# Mutating a minibinder against a ferredoxin-type protein

The target is a 2Fe-2S ferredoxin-type domain-containing protein from Gammaproteobacteria.

Target sequence: MSSNEKFVRIDVVDVGAIHAPSDKTILSALEAADVHIHYHCREGFCGACRSKLIEGEVEYTTDPLAFIDDDEILPCCCVAKCPLTIKVPL

Starting minibinder sequence: GNPRSRETIARLIRAIFERRGATTPEEIERLYREIYDAVQAEVDAGRDPEEGEKILEVLREVYEELVRQAQ

Folding the sequences together gives this model.
Amino acid sequence: MSSNEKFVRIDVVDVGAIHAPSDKTILSALEAADVHIHYHCREGFCGACRSKLIEGEVEYTTDPLAFIDDDEILPCCCVAKCPLTIKVPL
Amino acid sequence: GNPRSRETIARLIRAIFERRGATTPEEIERLYREIYDAVQAEVDAGRDPEEGEKILEVLREVYEELVRQAQ
Repeated sequence: MSSNEKFVRIDVVDVGAIHAPSDKTILSALEAADVHIHYHCREGFCGACRSKLIEGEVEYTTDPLAFIDDDEILPCCCVAKCPLTIKVPL
Repeated sequence: GNPRSRETIARLIRAIFERRGATTPEEIERLYREIYDAVQAEVDAGRDPEEGEKILEVLREVYEELVRQAQ
């Protein structure tokens, strides 16, 4: 339990749970937890980090150029607003 | 779905160039190719190819203008 900083639980399917700072991108949080995730641009114009959002909501800090379906997120461009369940690409 | 306007796409593309600080023609061309290849890969994968082709058209227009401005 944080007293001064908000952390959000992210359940990563087939990997486990991480706790992400609410003001850091989901990609940064996954990297900090040693969860393998593919990326190239980190700026939302490629699809390499595209992940499935099974449950929860995100907030985009960078408006992405790449196309995103309704059940997808780009972890390099968003933060977690609430507890999430995601599936990262293999 | 909800196709984005060409002006919206141009704004997003220009923001990428601005964040990267690409100012010389060589830097502009390198970033243009990086974005082009990423979008083309999504089109080739069948991921909303109509929107992707629009993005590529706008990308080329922005690229040509930026190169002209850099010279």

All structures and outcomes here are computed predictions rather than measurements, so real binding may differ.

1. The first variant is I13W/R47E/D48G. In the starting binder, I13 on helix 1 rests against target L65, loop residue R47 lies against target R50 and pairs with target E72, and D48 touches target F67. The mutations make predicted binding weaker. No reliable bound arrangement emerges, so contacts cannot show which change is responsible. The starting design remains the running best.

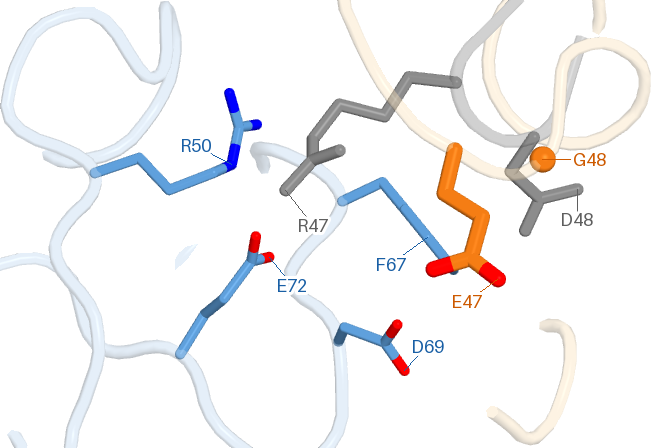
R47E and D48G with target R50, F67, D69 and E72, showing old side chains in gray, new ones in orange and target residues in blue. Here and below, any dashes link polar atoms that lie close in one sampled model; the description keeps to bonds found in a majority of the models.

2. R4Q replaces an arginine in the binder's opening loop that hydrogen-bonds to the backbone of target P64 and L65. The modelled interaction between the target and this variant suffers. The shorter glutamine only grazes target L65, suggesting that this design relies on the reach of arginine to hold the loop against the target. R4 stays.

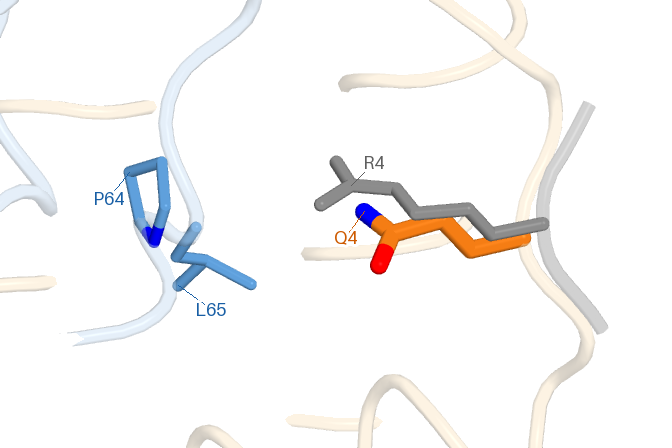
R4Q with target P64 and L65.

3. L12G/I16A/I35L alters a hydrophobic cluster: L12 meets target D63 and L65, I16 meets target F45 and L65, and I35 on helix 2 meets target F45. The variant's predicted grip loosens greatly, and it is dropped. The binder cannot be placed with confidence. Trimming helix 1 plausibly removes nonpolar surface, and glycine may destabilize the helix, but the effects cannot be separated.

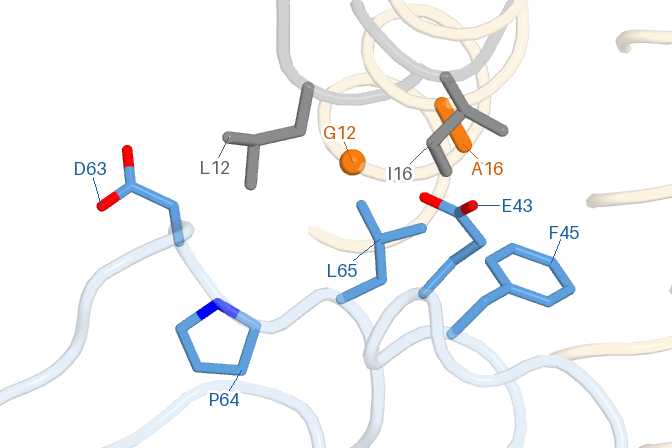
I16A and L12G with target E43, F45, D63, P64 and L65.

4. E26R reverses a charge on helix 2, at a position with no lasting target contact. When assessed computationally, the binder performs like the running best. The arginine also stays clear of the target, which probably explains the result, and it is not kept.

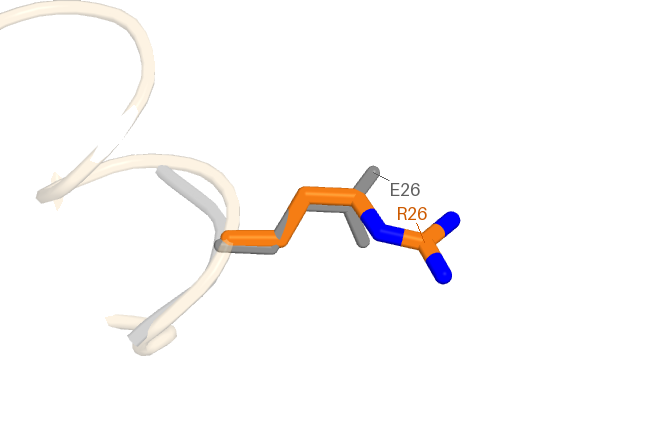
E26R, with no target residue near enough to draw.

5. Next comes N2P/A38L/D48H/I55T. N2 has no regular partner, A38 on helix 2 sits against target F45 and C46, D48 touches target F67, and I55 on helix 3 touches target L65. The prediction flags a possible affinity gain, and this variant becomes the running best. L38 extends to target H40, while H48 adds contact with target D69 and a hydrogen bond to target E72. P2 brushes target F67, and T55 stays on target L65. Elsewhere, binder G1 hydrogen-bonds through its backbone to target I68 and D70, binder R19 pairs with target E43, and binder R47 loses its packing on target R50 and its bridge to target E72. Fuller packing and new polar bonds may both contribute, though no mutation can be credited alone.

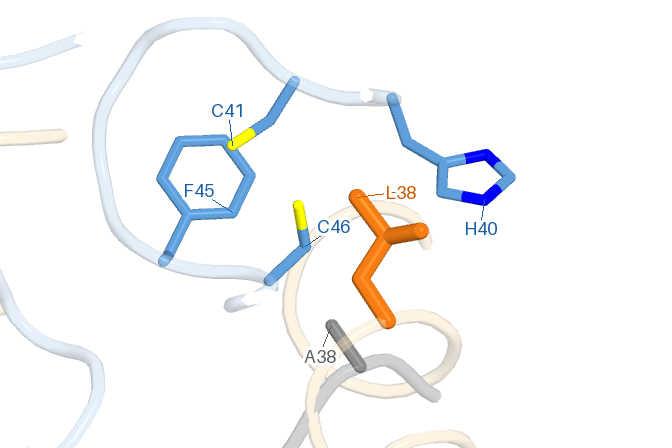
A38L with target H40, C41, F45 and C46.

6. R19E/E34D/V39F/E42A mostly concerns helix 2. R19 pairs with target E43, E34 rests on target F45, and V39 grazes it. E42 lies against target C46 and G47 and forms a salt bridge with target R50. Relative to the running best, the variant is expected to bind worse. F39 reaches target L65, but E19 and D34 disengage and A42 only skims target C46. The lost salt bridges and packing likely outweigh the new aromatic contact.

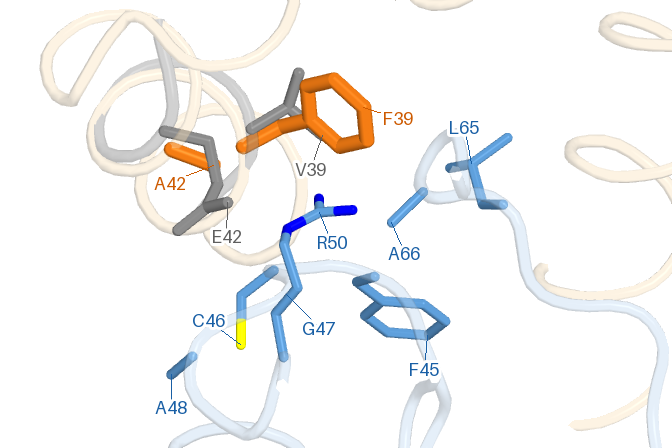
E42A and V39F with target F45, C46, G47, A48, R50, L65 and A66.

7. In R4K/L12H/R19L/L38E, the original R4 engages target P64, L65 and F67, L12 meets target D63 and L65, R19 pairs with target E43, and L38 covers target H40, F45 and C46. These mutations make computed binding much weaker. H12 adds a hydrogen bond to target D63, but K4 loses the backbone bonds, L19 loses the salt bridge, and E38 leaves target F45. Placing a charge on that nonpolar patch may be part of the cost.

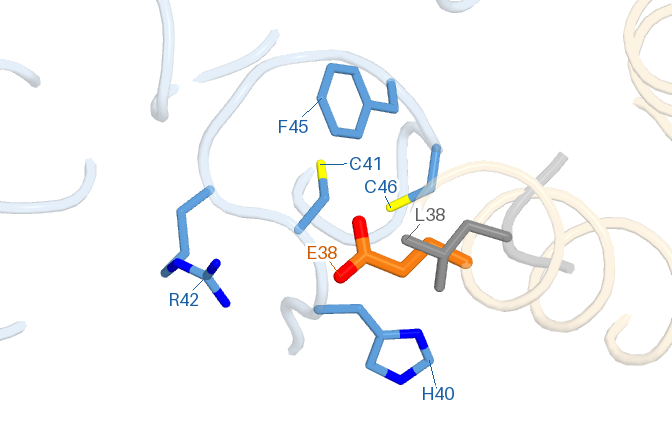
L38E with target H40, C41, R42, F45 and C46.

8. E7A removes a helix 1 glutamate that has no persistent contact with the target. The predicted interaction is essentially unaffected. Alanine finds no partner either and suits a helix, so the position appears tolerant. The running best keeps E7.

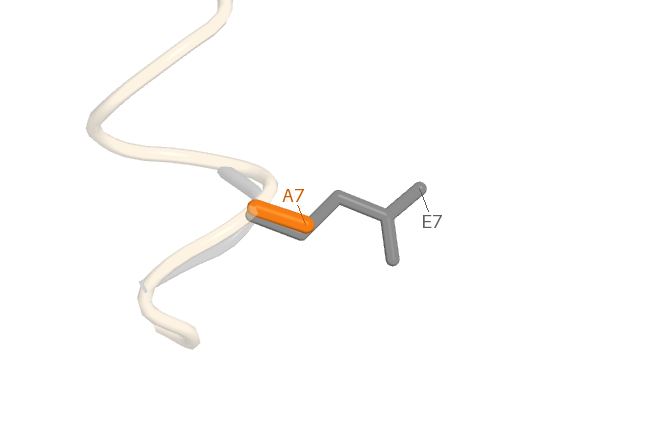
E7A, with no target residue within drawing distance.

9. G1V/I35L/E42V replaces G1, whose backbone bonds to target I68 and D70, I35, which touches target F45, and E42, the partner of target R50. The variant's modelled grip loosens sharply. V1 trades the hydrogen bonds for contact with target F67, V42 loses the salt bridge, and binder H48 lets go of target D69 and E72. Since L35 still meets target F45, the missing polar bonds are the likelier cause.

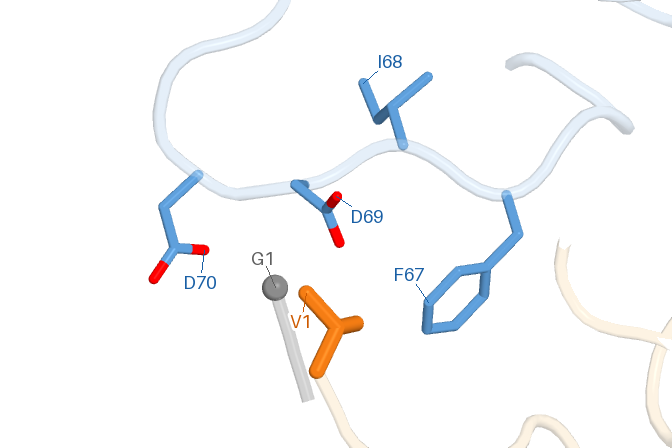
G1V with target F67, I68, D69 and D70.

10. L12I/I35M/H48Y changes L12, against target D63 and L65, I35, against target F45, and H48, which touches target F67 and D69 and hydrogen-bonds to target E72. In the prediction, the binder performs about like the running best, which stays in place. I12 and M35 keep the same partners, and Y48 lies against target R50, F67 and E72 with the hydrogen bond intact. Binder E42 gains a bond to the backbone of target G47, while binder R19 loses its salt bridge. Similar chemistry seems to preserve the fit.

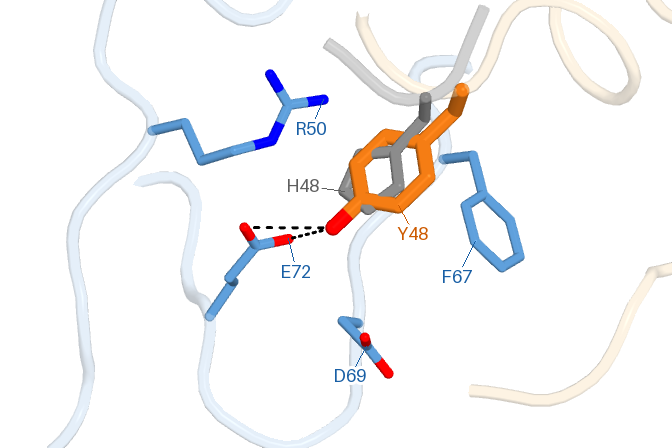
H48Y with target R50, F67, D69 and E72.

11. R4Q is now made in the design from variant 5, where R4 hydrogen-bonds to the backbone of target P64 and L65 and leans on target F67. The calculation flags a possible affinity gain, and Q4 is carried forward. Glutamine touches those residues only lightly, while binder H48 gains contact with target R50. The contacts do not readily explain the gain. The same mutation fared worse in variant 2, so its effect evidently depends on the surrounding sequence.

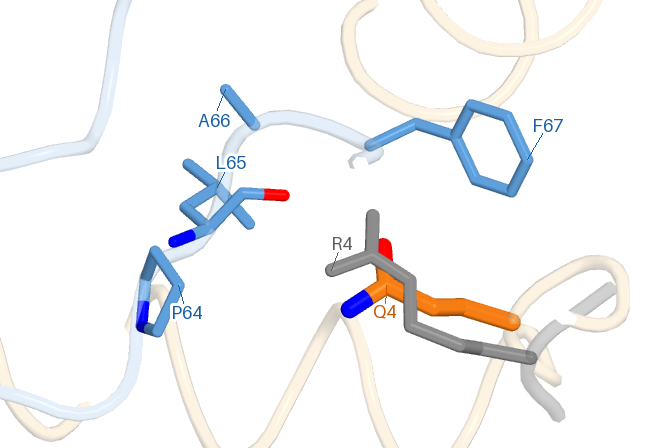
R4Q with target P64, L65, A66 and F67.

12. E18A/E53R/E57R replaces glutamates on helices 1 and 3, none in sustained contact with the target. Relative to the running best, the variant is predicted to bind better, and it takes over. The new residues make no lasting contacts either. A more positive binder may suit this acidic target at long range, although that is an inference about the mutations as a group.

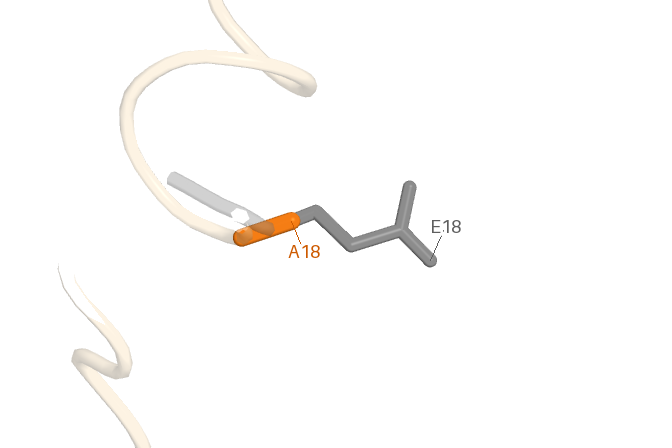
E18A, with no target residue close enough to show.

13. E26R returns in this new background, where E26 still has no stable partner on the target. The mutation makes predicted binding no different and is left out. R26 again stays out of contact, so adding positive charge apparently does not help everywhere.

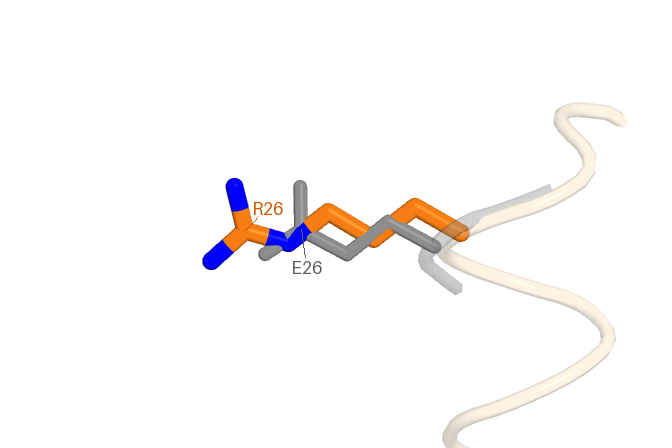
E26R, with no target residue in drawing range.

14. R20K/E34Q/E42F changes R20, paired with target E43, E34, resting on target F45, and E42, which meets target G47 and A48 and pairs with target R50. The computed interaction suffers badly. K20 keeps its salt bridge, but Q34 disengages, and F42 touches target C46 and R50 without offering an opposite charge. Binder L38 loses target H40, and binder H48 loses target R50. Removing the acid at 42 is a plausible cause, despite a restored bridge from binder R47 to target E72.

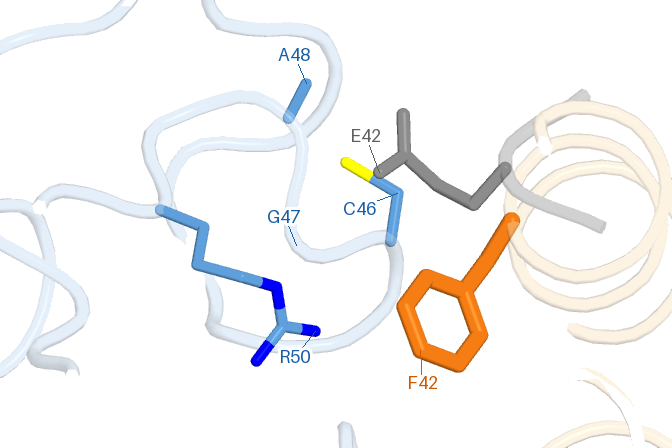
E42F with target C46, G47, A48 and R50.

15. L12F/L38G/E42P/E51N spans all three helices. L12 meets target D63 and L65, L38 covers target H40, C41, F45 and C46, E42 pairs with target R50, and E51 touches target F67. The variant's expected grip loosens greatly. F12 and N51 keep their partners, but G38 and P42 hardly reach the target, and binder H48 shifts its hydrogen bond from target E72 to D69. Besides removing contacts, glycine and proline probably destabilize helix 2.

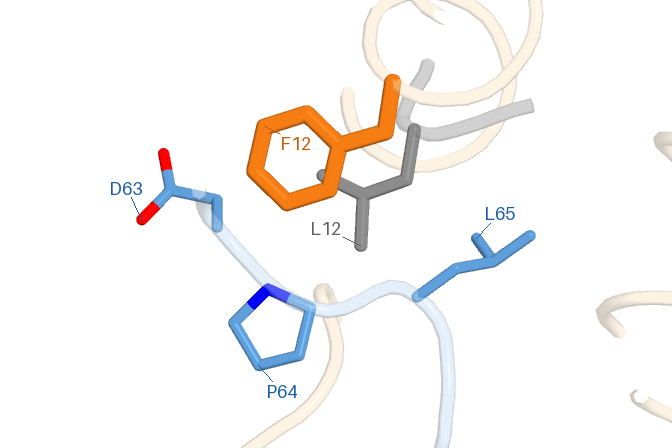
L12F with target D63, P64 and L65.

16. In P3Y/I9W/I13V/E34V, the original P3 brushes target F67, I9 grazes target L65, I13 sits against that leucine, and E34 rests on target F45. As modelled, the binder falls far short of the running best. W9 lies against target L65 and hydrogen-bonds to its backbone, and V13 keeps contact, but Y3 and V34 have no steady partners. Binder G1 loses target D70, and binder E42 loses target G47. The bulky tryptophan may gain its contacts by displacing others.

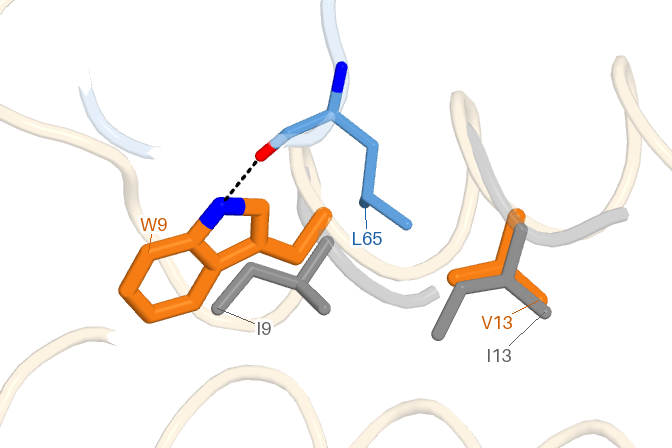
I9W and I13V with target L65.

17. G1N/R47D/T55L alters G1, bonded through its backbone to target D70, R47, near the like charge of target R50, and T55, against target L65. The prediction flags a possible large affinity loss. Yet N1 hydrogen-bonds to the backbone of target I68, D47 pairs with target R50, and L55 stays on target L65. Binder V39 replaces E34 against target F45. These reasonable-looking contacts do not explain the result.

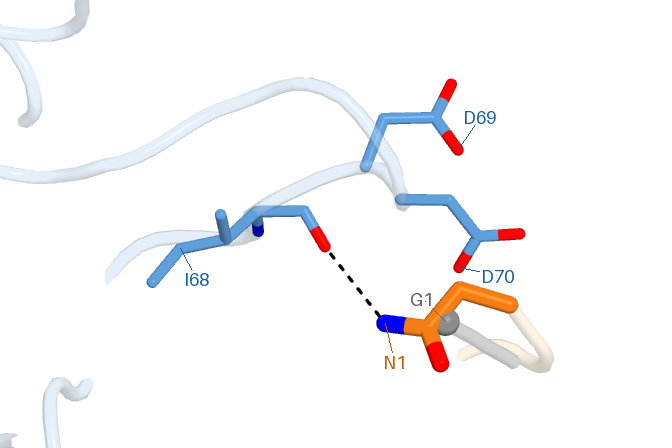
G1N with target I68, D69 and D70.

18. L12R/E42A/R47A replaces L12, against target D63 and L65, along with E42 and R47, which respectively pair with and sit near target R50. Relative to the running best, the variant is expected to bind far worse. R12 bonds to the backbone of target P64 but leaves L65, and the alanines make only glancing contact. Binder R19, E34 and L38 also lose contacts. Giving up both nonpolar packing and salt bridges likely outweighs any relief of repulsion at 47.

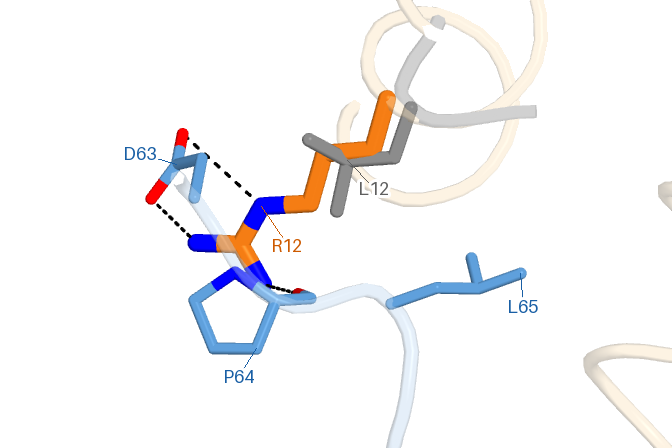
L12R with target D63, P64 and L65.

19. H48M changes the loop histidine that lies against target R50, F67 and E72 and hydrogen-bonds to that glutamate. The mutation makes predicted binding much weaker. Methionine retains only target F67, while binder E34 leaves target F45 and binder E42 shifts from target G47 to C46. This lone mutation shows that position 48 matters in the model. Together with the tyrosine of variant 10, it suggests a preference for a ring that can donate a hydrogen bond.

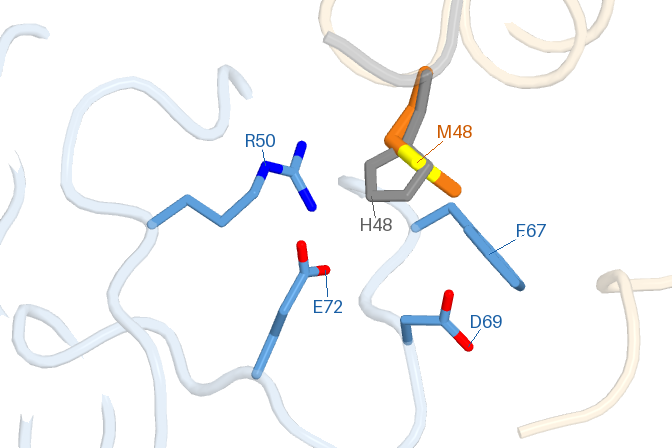
H48M with target R50, F67, D69 and E72.

The best design overall is variant 12, carrying N2P/R4Q/E18A/A38L/D48H/E53R/I55T/E57R. It is predicted to bind far better than the start, and its interface is modelled with confidence.

Final sequence: GPPQSRETIARLIRAIFARRGATTPEEIERLYREIYDLVQAEVDAGRHPEEGRKTLRVLREVYEELVRQAQ

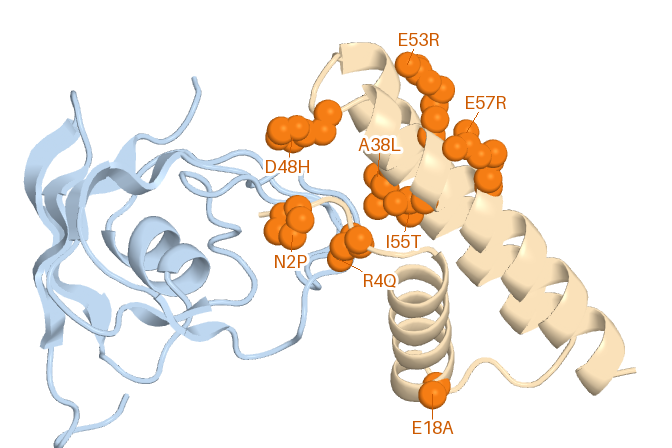
The final complex, with the target in pale blue, the binder in pale orange and side chains that differ from the start as orange spheres.

The predictions favor a binder that covers the target's loop residues F45 and L65 with nonpolar side chains. Binder L12, I13, I16 and I35 do this, supported by E34 and T55, while L38 extends the coverage to target H40, C41 and C46. Isoleucine at 12 and methionine at 35 appear acceptable in the combination tried.

Around that center, the predictions favor matched polar groups: glutamate at 42 for target R50, arginines at 19 and 20 for target E43, and glycine at 1, bonding to target D70. The clearest evidence is at 48, where histidine, or possibly tyrosine, both rests on target F67 and hydrogen-bonds to target E72. Glutamine at 4 is favored only after the mutations of variant 5, and a less acidic surface at 18, 53 and 57 is favored as a set.

The predictions disfavor methionine at 48. They also disfavor variants that remove the acid at 42, put glycine or a charge at 12 or 38, introduce proline into helix 2, or replace G1, although each of those warnings comes from mutations made together with others.